# A minibinder on the helices of a Chloroflexota protein phosphatase

The target, a protein phosphatase from Chloroflexota (possibly a single domain): MHPLRLLAKAASIAVYRVRHYGWRITGTWLWTRLFMWTVGREVERYCRITPHLWVGGQMRAGGWHWLTAHGITATVNLRAEHDDRTYGVPEDMYLWLPTADDHAPAPEHFHAGVEFIHRVVAQGGVVYVHCASGVGRAPTLAAAYLVSTGMSVDQAIEAIRRVRPFVKLTPEQLSALHRFAANHRSDASDRM

The starting design, a 63-residue minibinder: SLKKYLKEFKKKSYKYAEKTGDMEGFEEIIKEVIEVFSNAPEKEAIKHLKLFNKYMDKALAAQ

Predicted starting complex, target first:
């Protein structure tokens, strides 16, 4: 069942992008999928949201080596369907936040993920936040991190789309991100 | 025509999948490409497929 759902989702994403983004962005999406299939990694320019925060899809074996060679020091994996645990970064620099496809991270996963990214960045590290395709779950957590640095939800999503224009959050993911933003602002105003 | 460029892409991608042993990757990429470009304006689909076919020539040559 999961493989059939994944295939249906991929097709649905492409049709959505044509309707909402036009043919140039849809062509770019298809290109990144072809590149991933043949090279085993993301195209770098569509992943580097900030110098310390990268967002993308599932790397293949050679892609993990490429990430570490390019300065990635930590990873966050949002895939409930696949755990990367034994790949190329130290175990304490890997965070698994299993989230079902098309669903939002749980509130505790938002908190844990944002806290982890802050810690890595404070140490001068670089985090690769990923899910299967890098268009829903991973952008949602990356946006939550950007919100925690002072951006609005709209600003965070725009910052991600400026680099990765084919991302699309589901209504559930967007709603959860807004809830995170509201709760985080209240907590931040009560502290230093 | 659009059918010509789609057929060319499918043929090259299948050959790549055979050489690399990744038929699952082939099936995923072909399904998405066919669905999108079968519903696209012919001029836009051909423009992208020309680039993809050129890329596949390079990917096959590297095998």
């Amino acid at each position: 069942m999961h493989p059939l759902r994944l295939l249906a989702k991929a097709a649905s994403i492409a049709v959505y992008r044509v309707r909402h983004y036009g043919w140039r962005i849809t062509g770019t999406w298809l290109w990144t999928r072809l590149f991933m299939w043949t090279v085993g990694r993301e195209v770098e320019r569509y992943c580097r949201i900030t110098p310390h925060l990268w967002v993308g899809g599932q790397m293949r074996a050679g892609g993990w080596h490429w990430l570490t060679a390019h300065g990635i020091t930590a990873t966050v994996n949002l895939r409930a369907e696949h755990d990367d645990r034994t790949y190329g970064v130290p175990e304490d620099m890997y965070l698994w936040l299993p989230t079902a496809d098309d669903h939002a991270p749980a509130p505790e996963h938002f908190h844990a993920g944002v806290e982890f990214i802050h810690r890595v960045v404070a140490q001068g590290g670089v985090v690769y936040v990923h899910c299967a395709s890098g268009v829903g779950r991973a952008p949602t957590l990356a946006a939550a991190y950007l919100v925690s640095t002072g951006m609005s939800v709209d600003q965070a999503i725009e910052a991600i789309r400026r680099v990765r224009p084919f991302v699309k959050l589901t209504p559930e993911q967007l709603s959860a991100l807004h809830r995170f933003a509201a709760n985080h602002r209240s907590d931040a105003s009560d502290r230093m | 025509s659009l059918k010509k460029y789609l057929k060319e892409f499918k043929k090259k991608s299948y050959k790549y999948a055979e050489k690399t042993g990744d038929m699952e990757g082939f099936e995923e990429i072909i399904k998405e490409v066919i669905e999108v470009f079968s519903n696209a304006p012919e001029k836009e689909a051909i423009k992208h497929l020309k680039l993809f076919n050129k890329y596949m020539d390079k990917a096959l040559a590297a095998q």

The site was largely helical and hydrophobic, including the target's Trp23, Leu30, Trp31, Leu34 and Trp37, with Arg33 and a loop residue, Arg60, supplying positive charge. Every structure and outcome here came from computation, with no experiment behind it.

## Along the target's Trp29 to Thr38

The first mutant, E32Q, had a predicted loss of affinity. In the binder's second helix, Glu32 had hydrogen-bonded to target Trp29 and leaned on target Leu30. The neutral glutamine only grazed Leu30, though the contacts alone did not establish why that cost affinity.

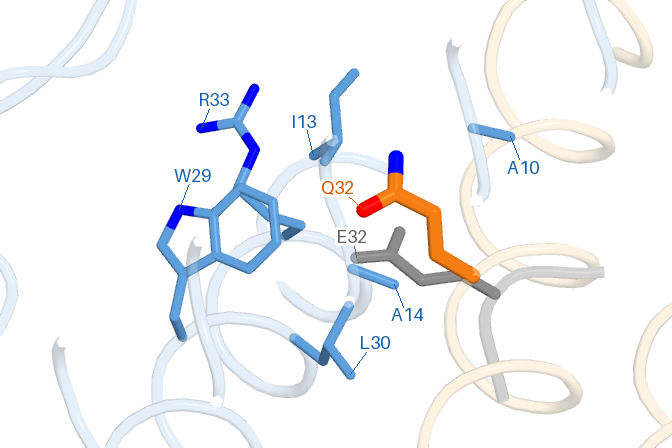
E32Q near target Trp29, Leu30 and Arg33, with the old side chain gray, the new one orange and target residues blue. In every panel, a dashed line is a polar contact in that particular model; the discussion ignores those that don't recur across predictions.

In the model, E28I with Y55H appeared to leave the binder better at binding. Binder Glu28 had no stable contact, and isoleucine just brushed target Leu7, Ala10 and Arg33. In the third helix, His55 kept tyrosine's contacts with target Trp31, Leu34 and Thr38, hydrogen bond included, and added Phe35. The smaller ring may have fitted more snugly, but this mutant could not divide the credit. It became the running best.

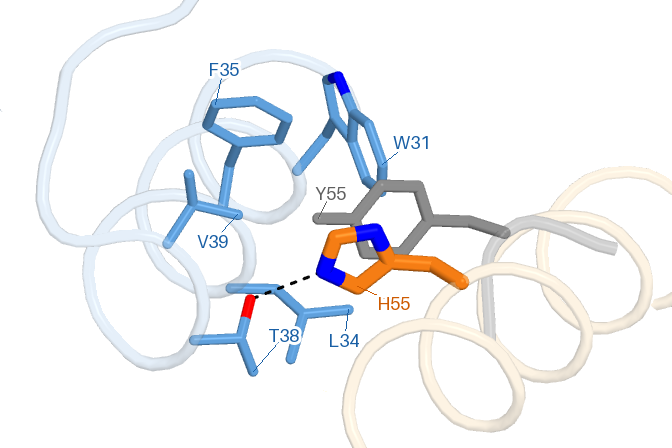
Y55H among target Trp31, Leu34, Phe35 and Thr38.

Relative to the running best, A17H with I29H probably bound about the same. Binder Ala17 had touched target Trp37, and Ile29 had lain against target Arg33, Leu34 and Trp37. His17 found no lasting partner and His29 kept only Arg33, losses that left the tie unexplained. Neither swap was kept.

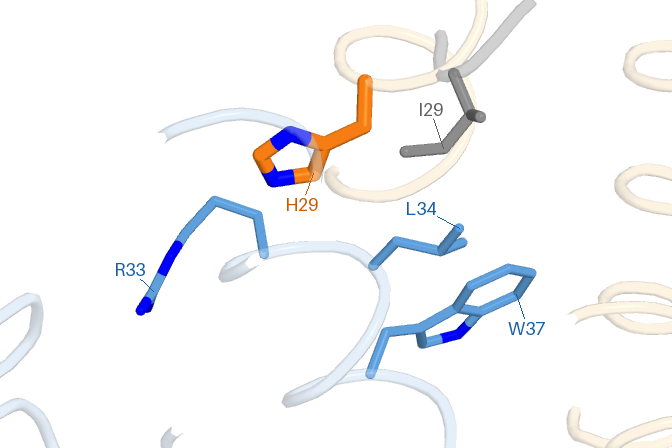
I29H beside target Arg33, Leu34 and Trp37.

The I29L complex was predicted to hold about as tightly as the running best. Leucine gave up target Arg33 but still covered Leu34 and Trp37, as suits a similarly greasy side chain. Isoleucine stayed.

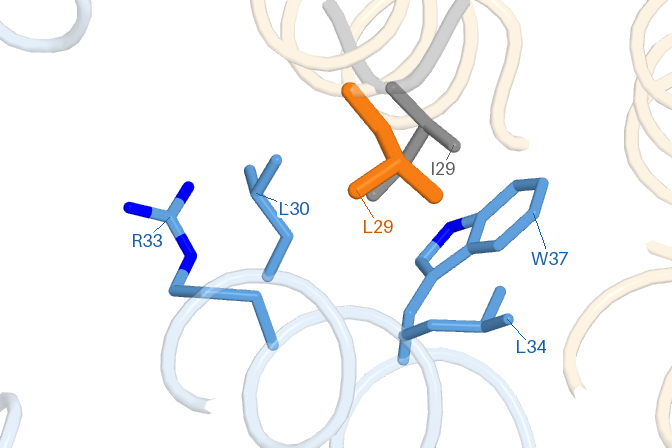
I29L beside target Arg33, Leu34 and Trp37.

Given I29T and M56K, the binder was expected to bind far less strongly, and the model could not place it reliably. Binder Ile29 and Met56 had both touched target Leu34, with Met56 also reaching Thr38. Since histidine had been tolerated at 29, a charged lysine against this hydrophobic patch was a plausible culprit, but the discarded swaps were never separated.

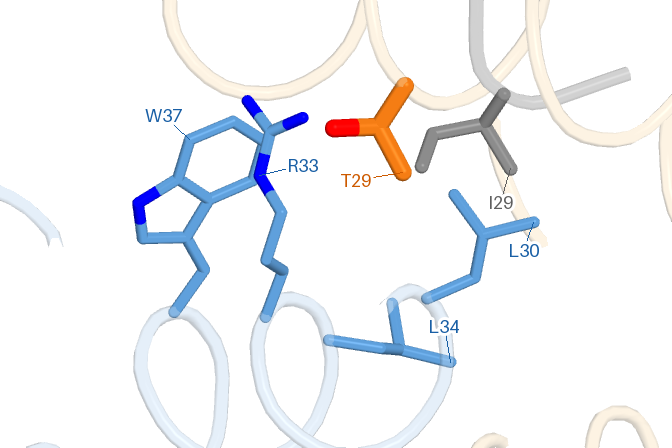
I29T with target Leu30, Arg33, Leu34 and Trp37.

## The flanks, at target Trp37 and Trp23

D22Y seemed not to matter for predicted binding and was dropped. In the binder's loop, Asp22 had hydrogen-bonded to target Trp37. Tyr22 made a backbone hydrogen bond there instead and rested against target Arg60, perhaps an even trade.

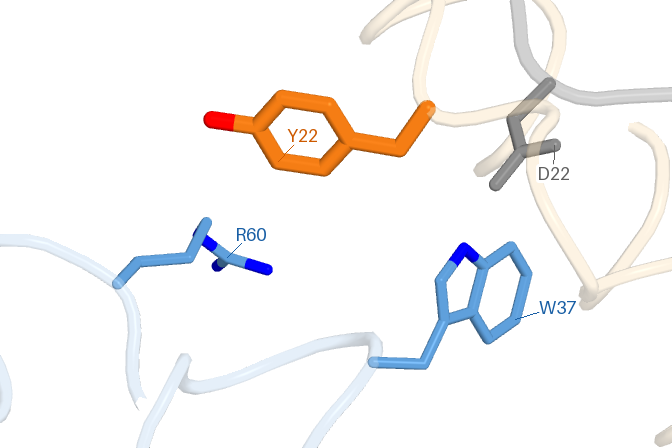
D22Y near target Trp37 and Arg60.

For F9I with V36I, the prediction was essentially unchanged affinity. Binder position 9 lost its hold on target Leu34. The larger Ile36 kept target Val18 and Leu30 and exchanged Thr26 for Ala14, Val15 and Trp23. Loss and gain may have cancelled, and the running best stood.

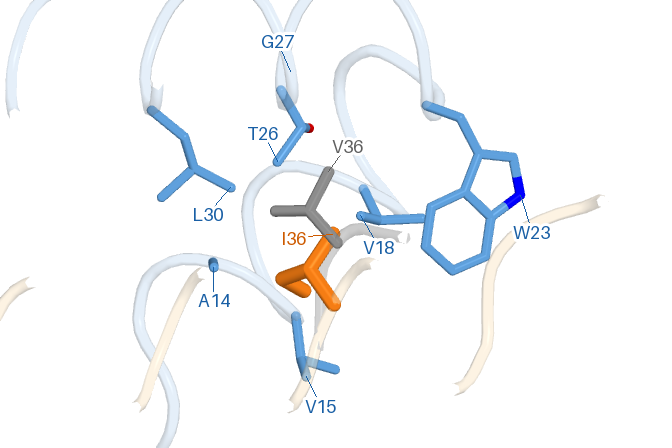
V36I among target Ala14, Val15, Val18, Trp23 and Leu30.

As modelled, H48M left the binder no better or worse. The flexible methionine retained histidine's contact with target Trp23 and reached Gly27, while binder Val33 slipped off target Leu30. His48 remained.

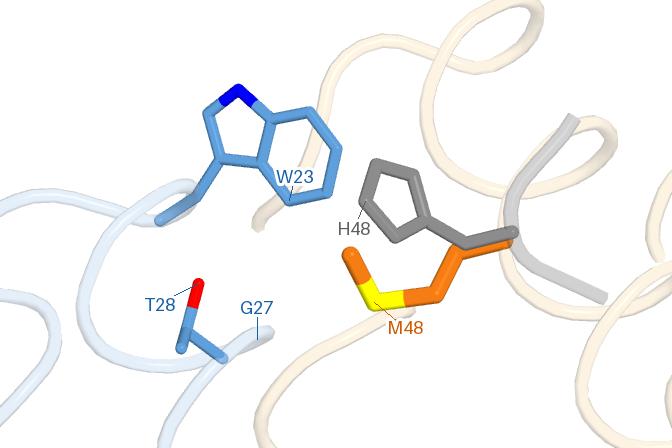
H48M next to target Trp23 and Gly27.

Y16F probably bound much like the running best in the model. Removing the hydroxyl from this first-helix residue cost a hydrogen bond to the backbone of target Thr38, but the ring still met Trp37 and Thr38. That bond apparently contributed little, though Tyr16 stayed.

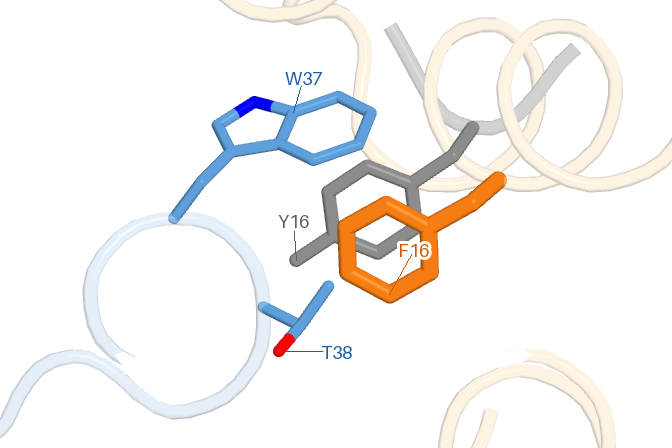
Y16F against target Trp37 and Thr38.

The complex with D22E and E27D was computed to be about as tight as the running best. The longer Glu22 traded the binder's hydrogen bond to target Trp37 for a salt bridge with Arg60, while position 27 shifted from target Leu7 to Leu6. Weaker first-helix packing against target Trp37 may have offset the new bridge. Neither swap was carried forward.

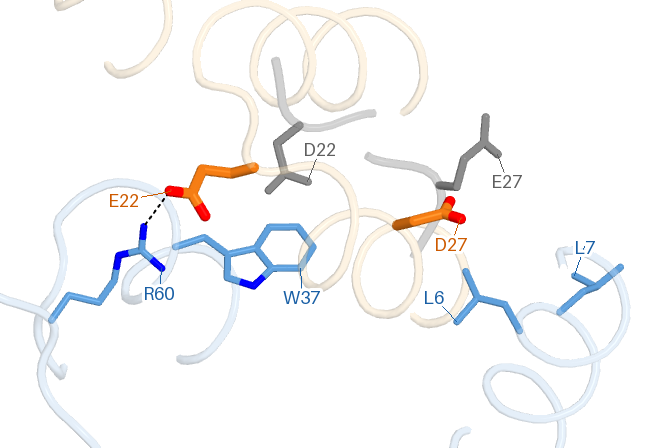
D22E and E27D with target Leu6, Leu7, Trp37 and Arg60.

With Y16W and E32D, the binder was expected to bind about as strongly, and both swaps were set aside. Trp16, like phenylalanine, covered target Trp37 and Thr38 without the hydrogen bond. The shorter Asp32 lost packing with target Trp29 and Arg33 but kept the Ala14 contact and the Arg33 salt bridge that binder Glu32 made in the running best.

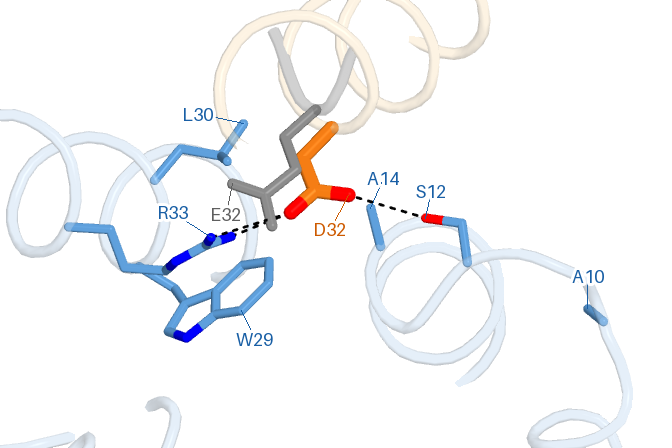
E32D near target Ala14, Trp29 and Arg33.

## The binder's second and third helices

E32P with E35H seemed to make no difference to predicted binding. Binder Pro32 lay against target Ala14 and Leu30, surrendering the salt bridge. His35 touched target Ala14, Val15 and Val18, where glutamate had touched Ala11 and Val15. Nonpolar contact may have made up for the missing charge, but the pair was not kept.

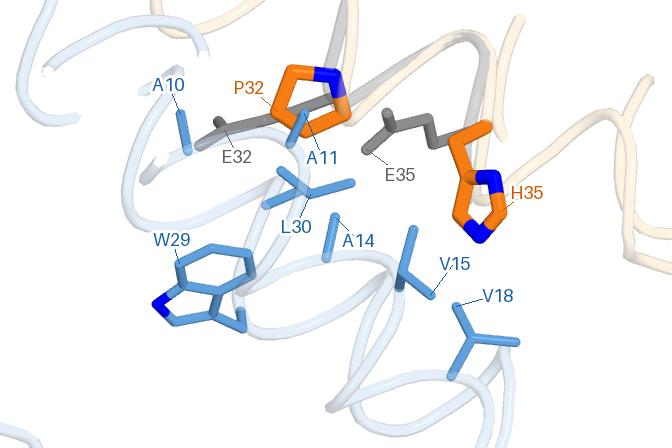
E32P and E35H near target Ala14, Val15, Val18 and Leu30.

F26A brought a predicted gain of affinity and became the running best. Binder Ala26 still touched target Trp37, as the phenylalanine had. No new contact explained the gain, though a methyl group may have left the bulky indole more room, and alanine also suits a helix.

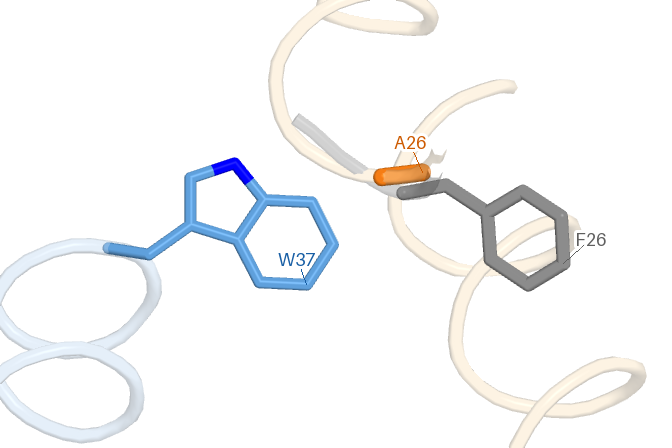
F26A against target Trp37.

In the model, the reversal H55Y left the binder worse at binding. Tyrosine kept the hydrogen bond to target Thr38 but lost Phe35, and binder Met56 and Ala59 came away from Thr38. This lone swap supported histidine's part in the earlier paired gain, perhaps because a compact ring let the helix sit closer. His55 stayed.

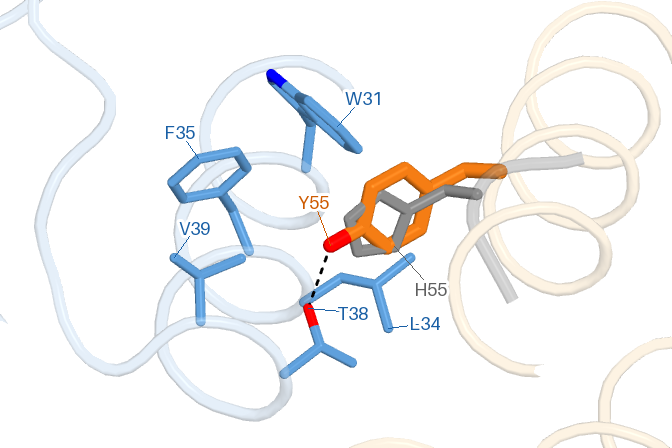
H55Y among target Trp31, Leu34, Phe35 and Thr38.

Compared with the running best, E35K with F37W probably bound worse in the model. Binder Glu35 had touched target Ala11 and Ala14, whereas lysine only skimmed Val15. Trp37 on the binder extended phenylalanine's contact with target Leu30 to Trp23 and Gly27. Its bulk may have shifted the helix, since binder Ile29 lost target Arg33, but either swap could have been responsible, and both were dropped.

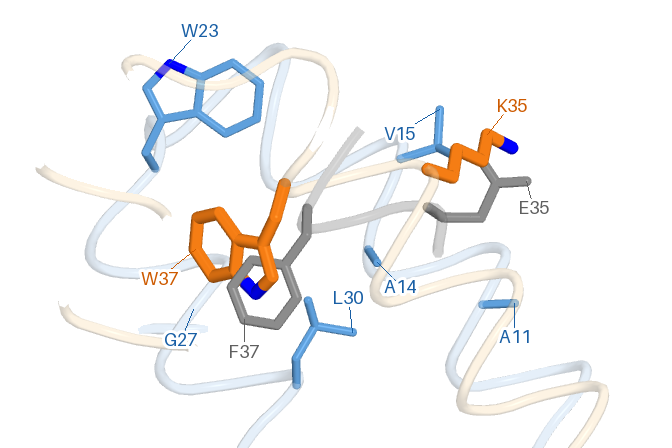
F37W and E35K with target Ala11, Ala14, Val15, Trp23, Gly27 and Leu30.

The E27L complex was modelled as about equally tight. Glutamate and leucine alike hardly reached target Leu7, so the added hydrophobicity probably had little to bury. Binder Glu27 remained.

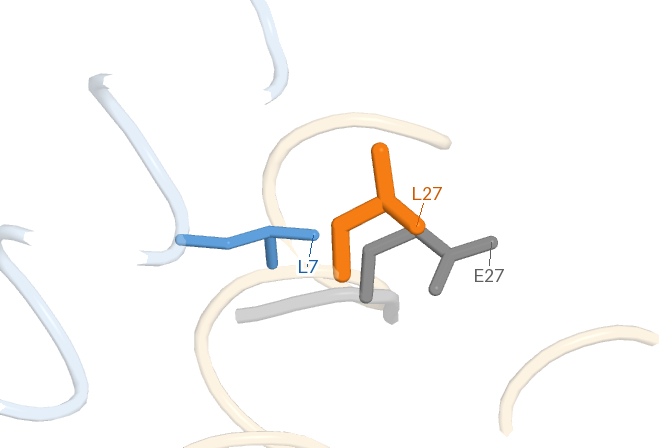
E27L near target Leu7.

Carrying A17M and N39Y, the binder was expected to bind less strongly. Met17 only grazed target Trp37, as alanine had. Tyr39 left asparagine's partner, target Val18, for Val15 and Trp23, while binder Glu44 lost that tryptophan. The ring may have crowded this end of the site, though it was not tried alone. The running best was unchanged.

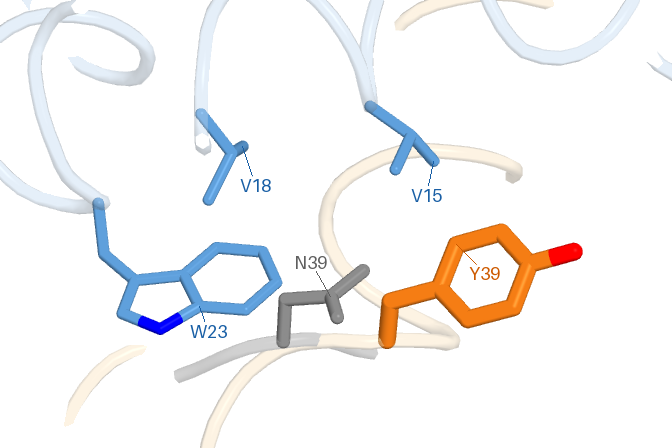
N39Y near target Val15, Val18 and Trp23.

G25E seemed not to affect predicted binding and was not kept. Binder Gly25 had scarcely met target Trp37, while glutamate lay against it and formed a salt bridge with Arg33. The cost of stripping water from those charges may have absorbed the benefit.

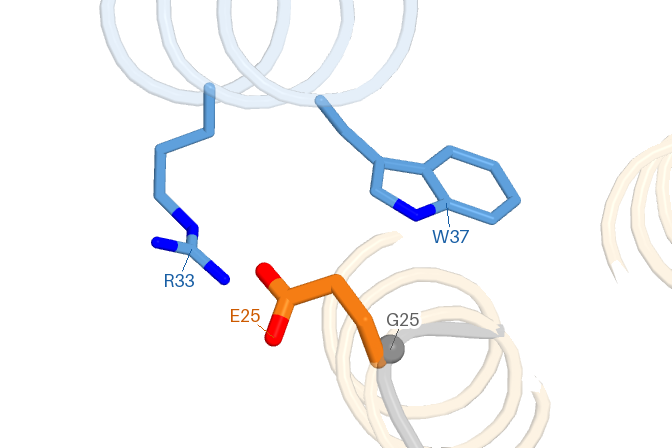
G25E beside target Arg33 and Trp37.

## What this target wants

The best design carried F26A, E28I and Y55H, and was predicted to bind better than the start, with a confidently modelled interface: SLKKYLKEFKKKSYKYAEKTGDMEGAEIIIKEVIEVFSNAPEKEAIKHLKLFNKHMDKALAAQ

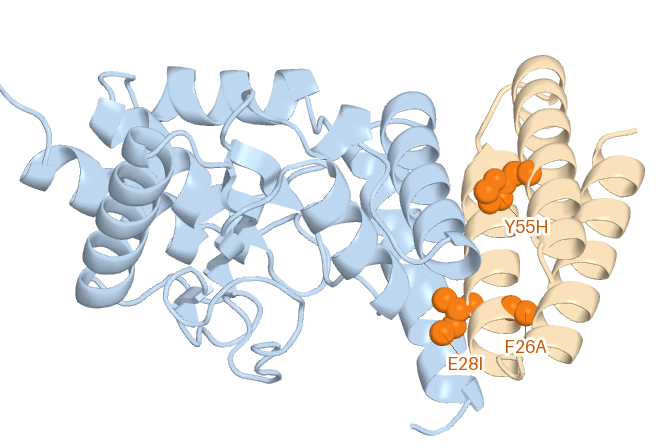
The final complex, with the target pale blue, the binder pale orange and side chains that differ from the start as orange spheres.

The predictions favored a mostly hydrophobic face over the target's Leu30, Trp31, Leu34 and Trp37. On the binder, Phe9, Ile29, Val33, Val36, Phe37, Phe52 and Met56 supplied it, with an aromatic ring at 16 and histidine or methionine at 48 covering the flanks. The clearest preferences were for smaller side chains: alanine over phenylalanine at binder position 26, against target Trp37, and histidine over tyrosine at 55, between target Phe35 and Thr38. Ile28 came along without separate evidence of benefit.

New salt bridges to target Arg33 or Arg60 brought no predicted gain. The predictions argued against glutamine at binder position 32, at least in the starting design, and against the pairs E35K with F37W and A17M with N39Y. Above all, they disfavored making binder positions 29 and 56 polar together, where both met target Leu34.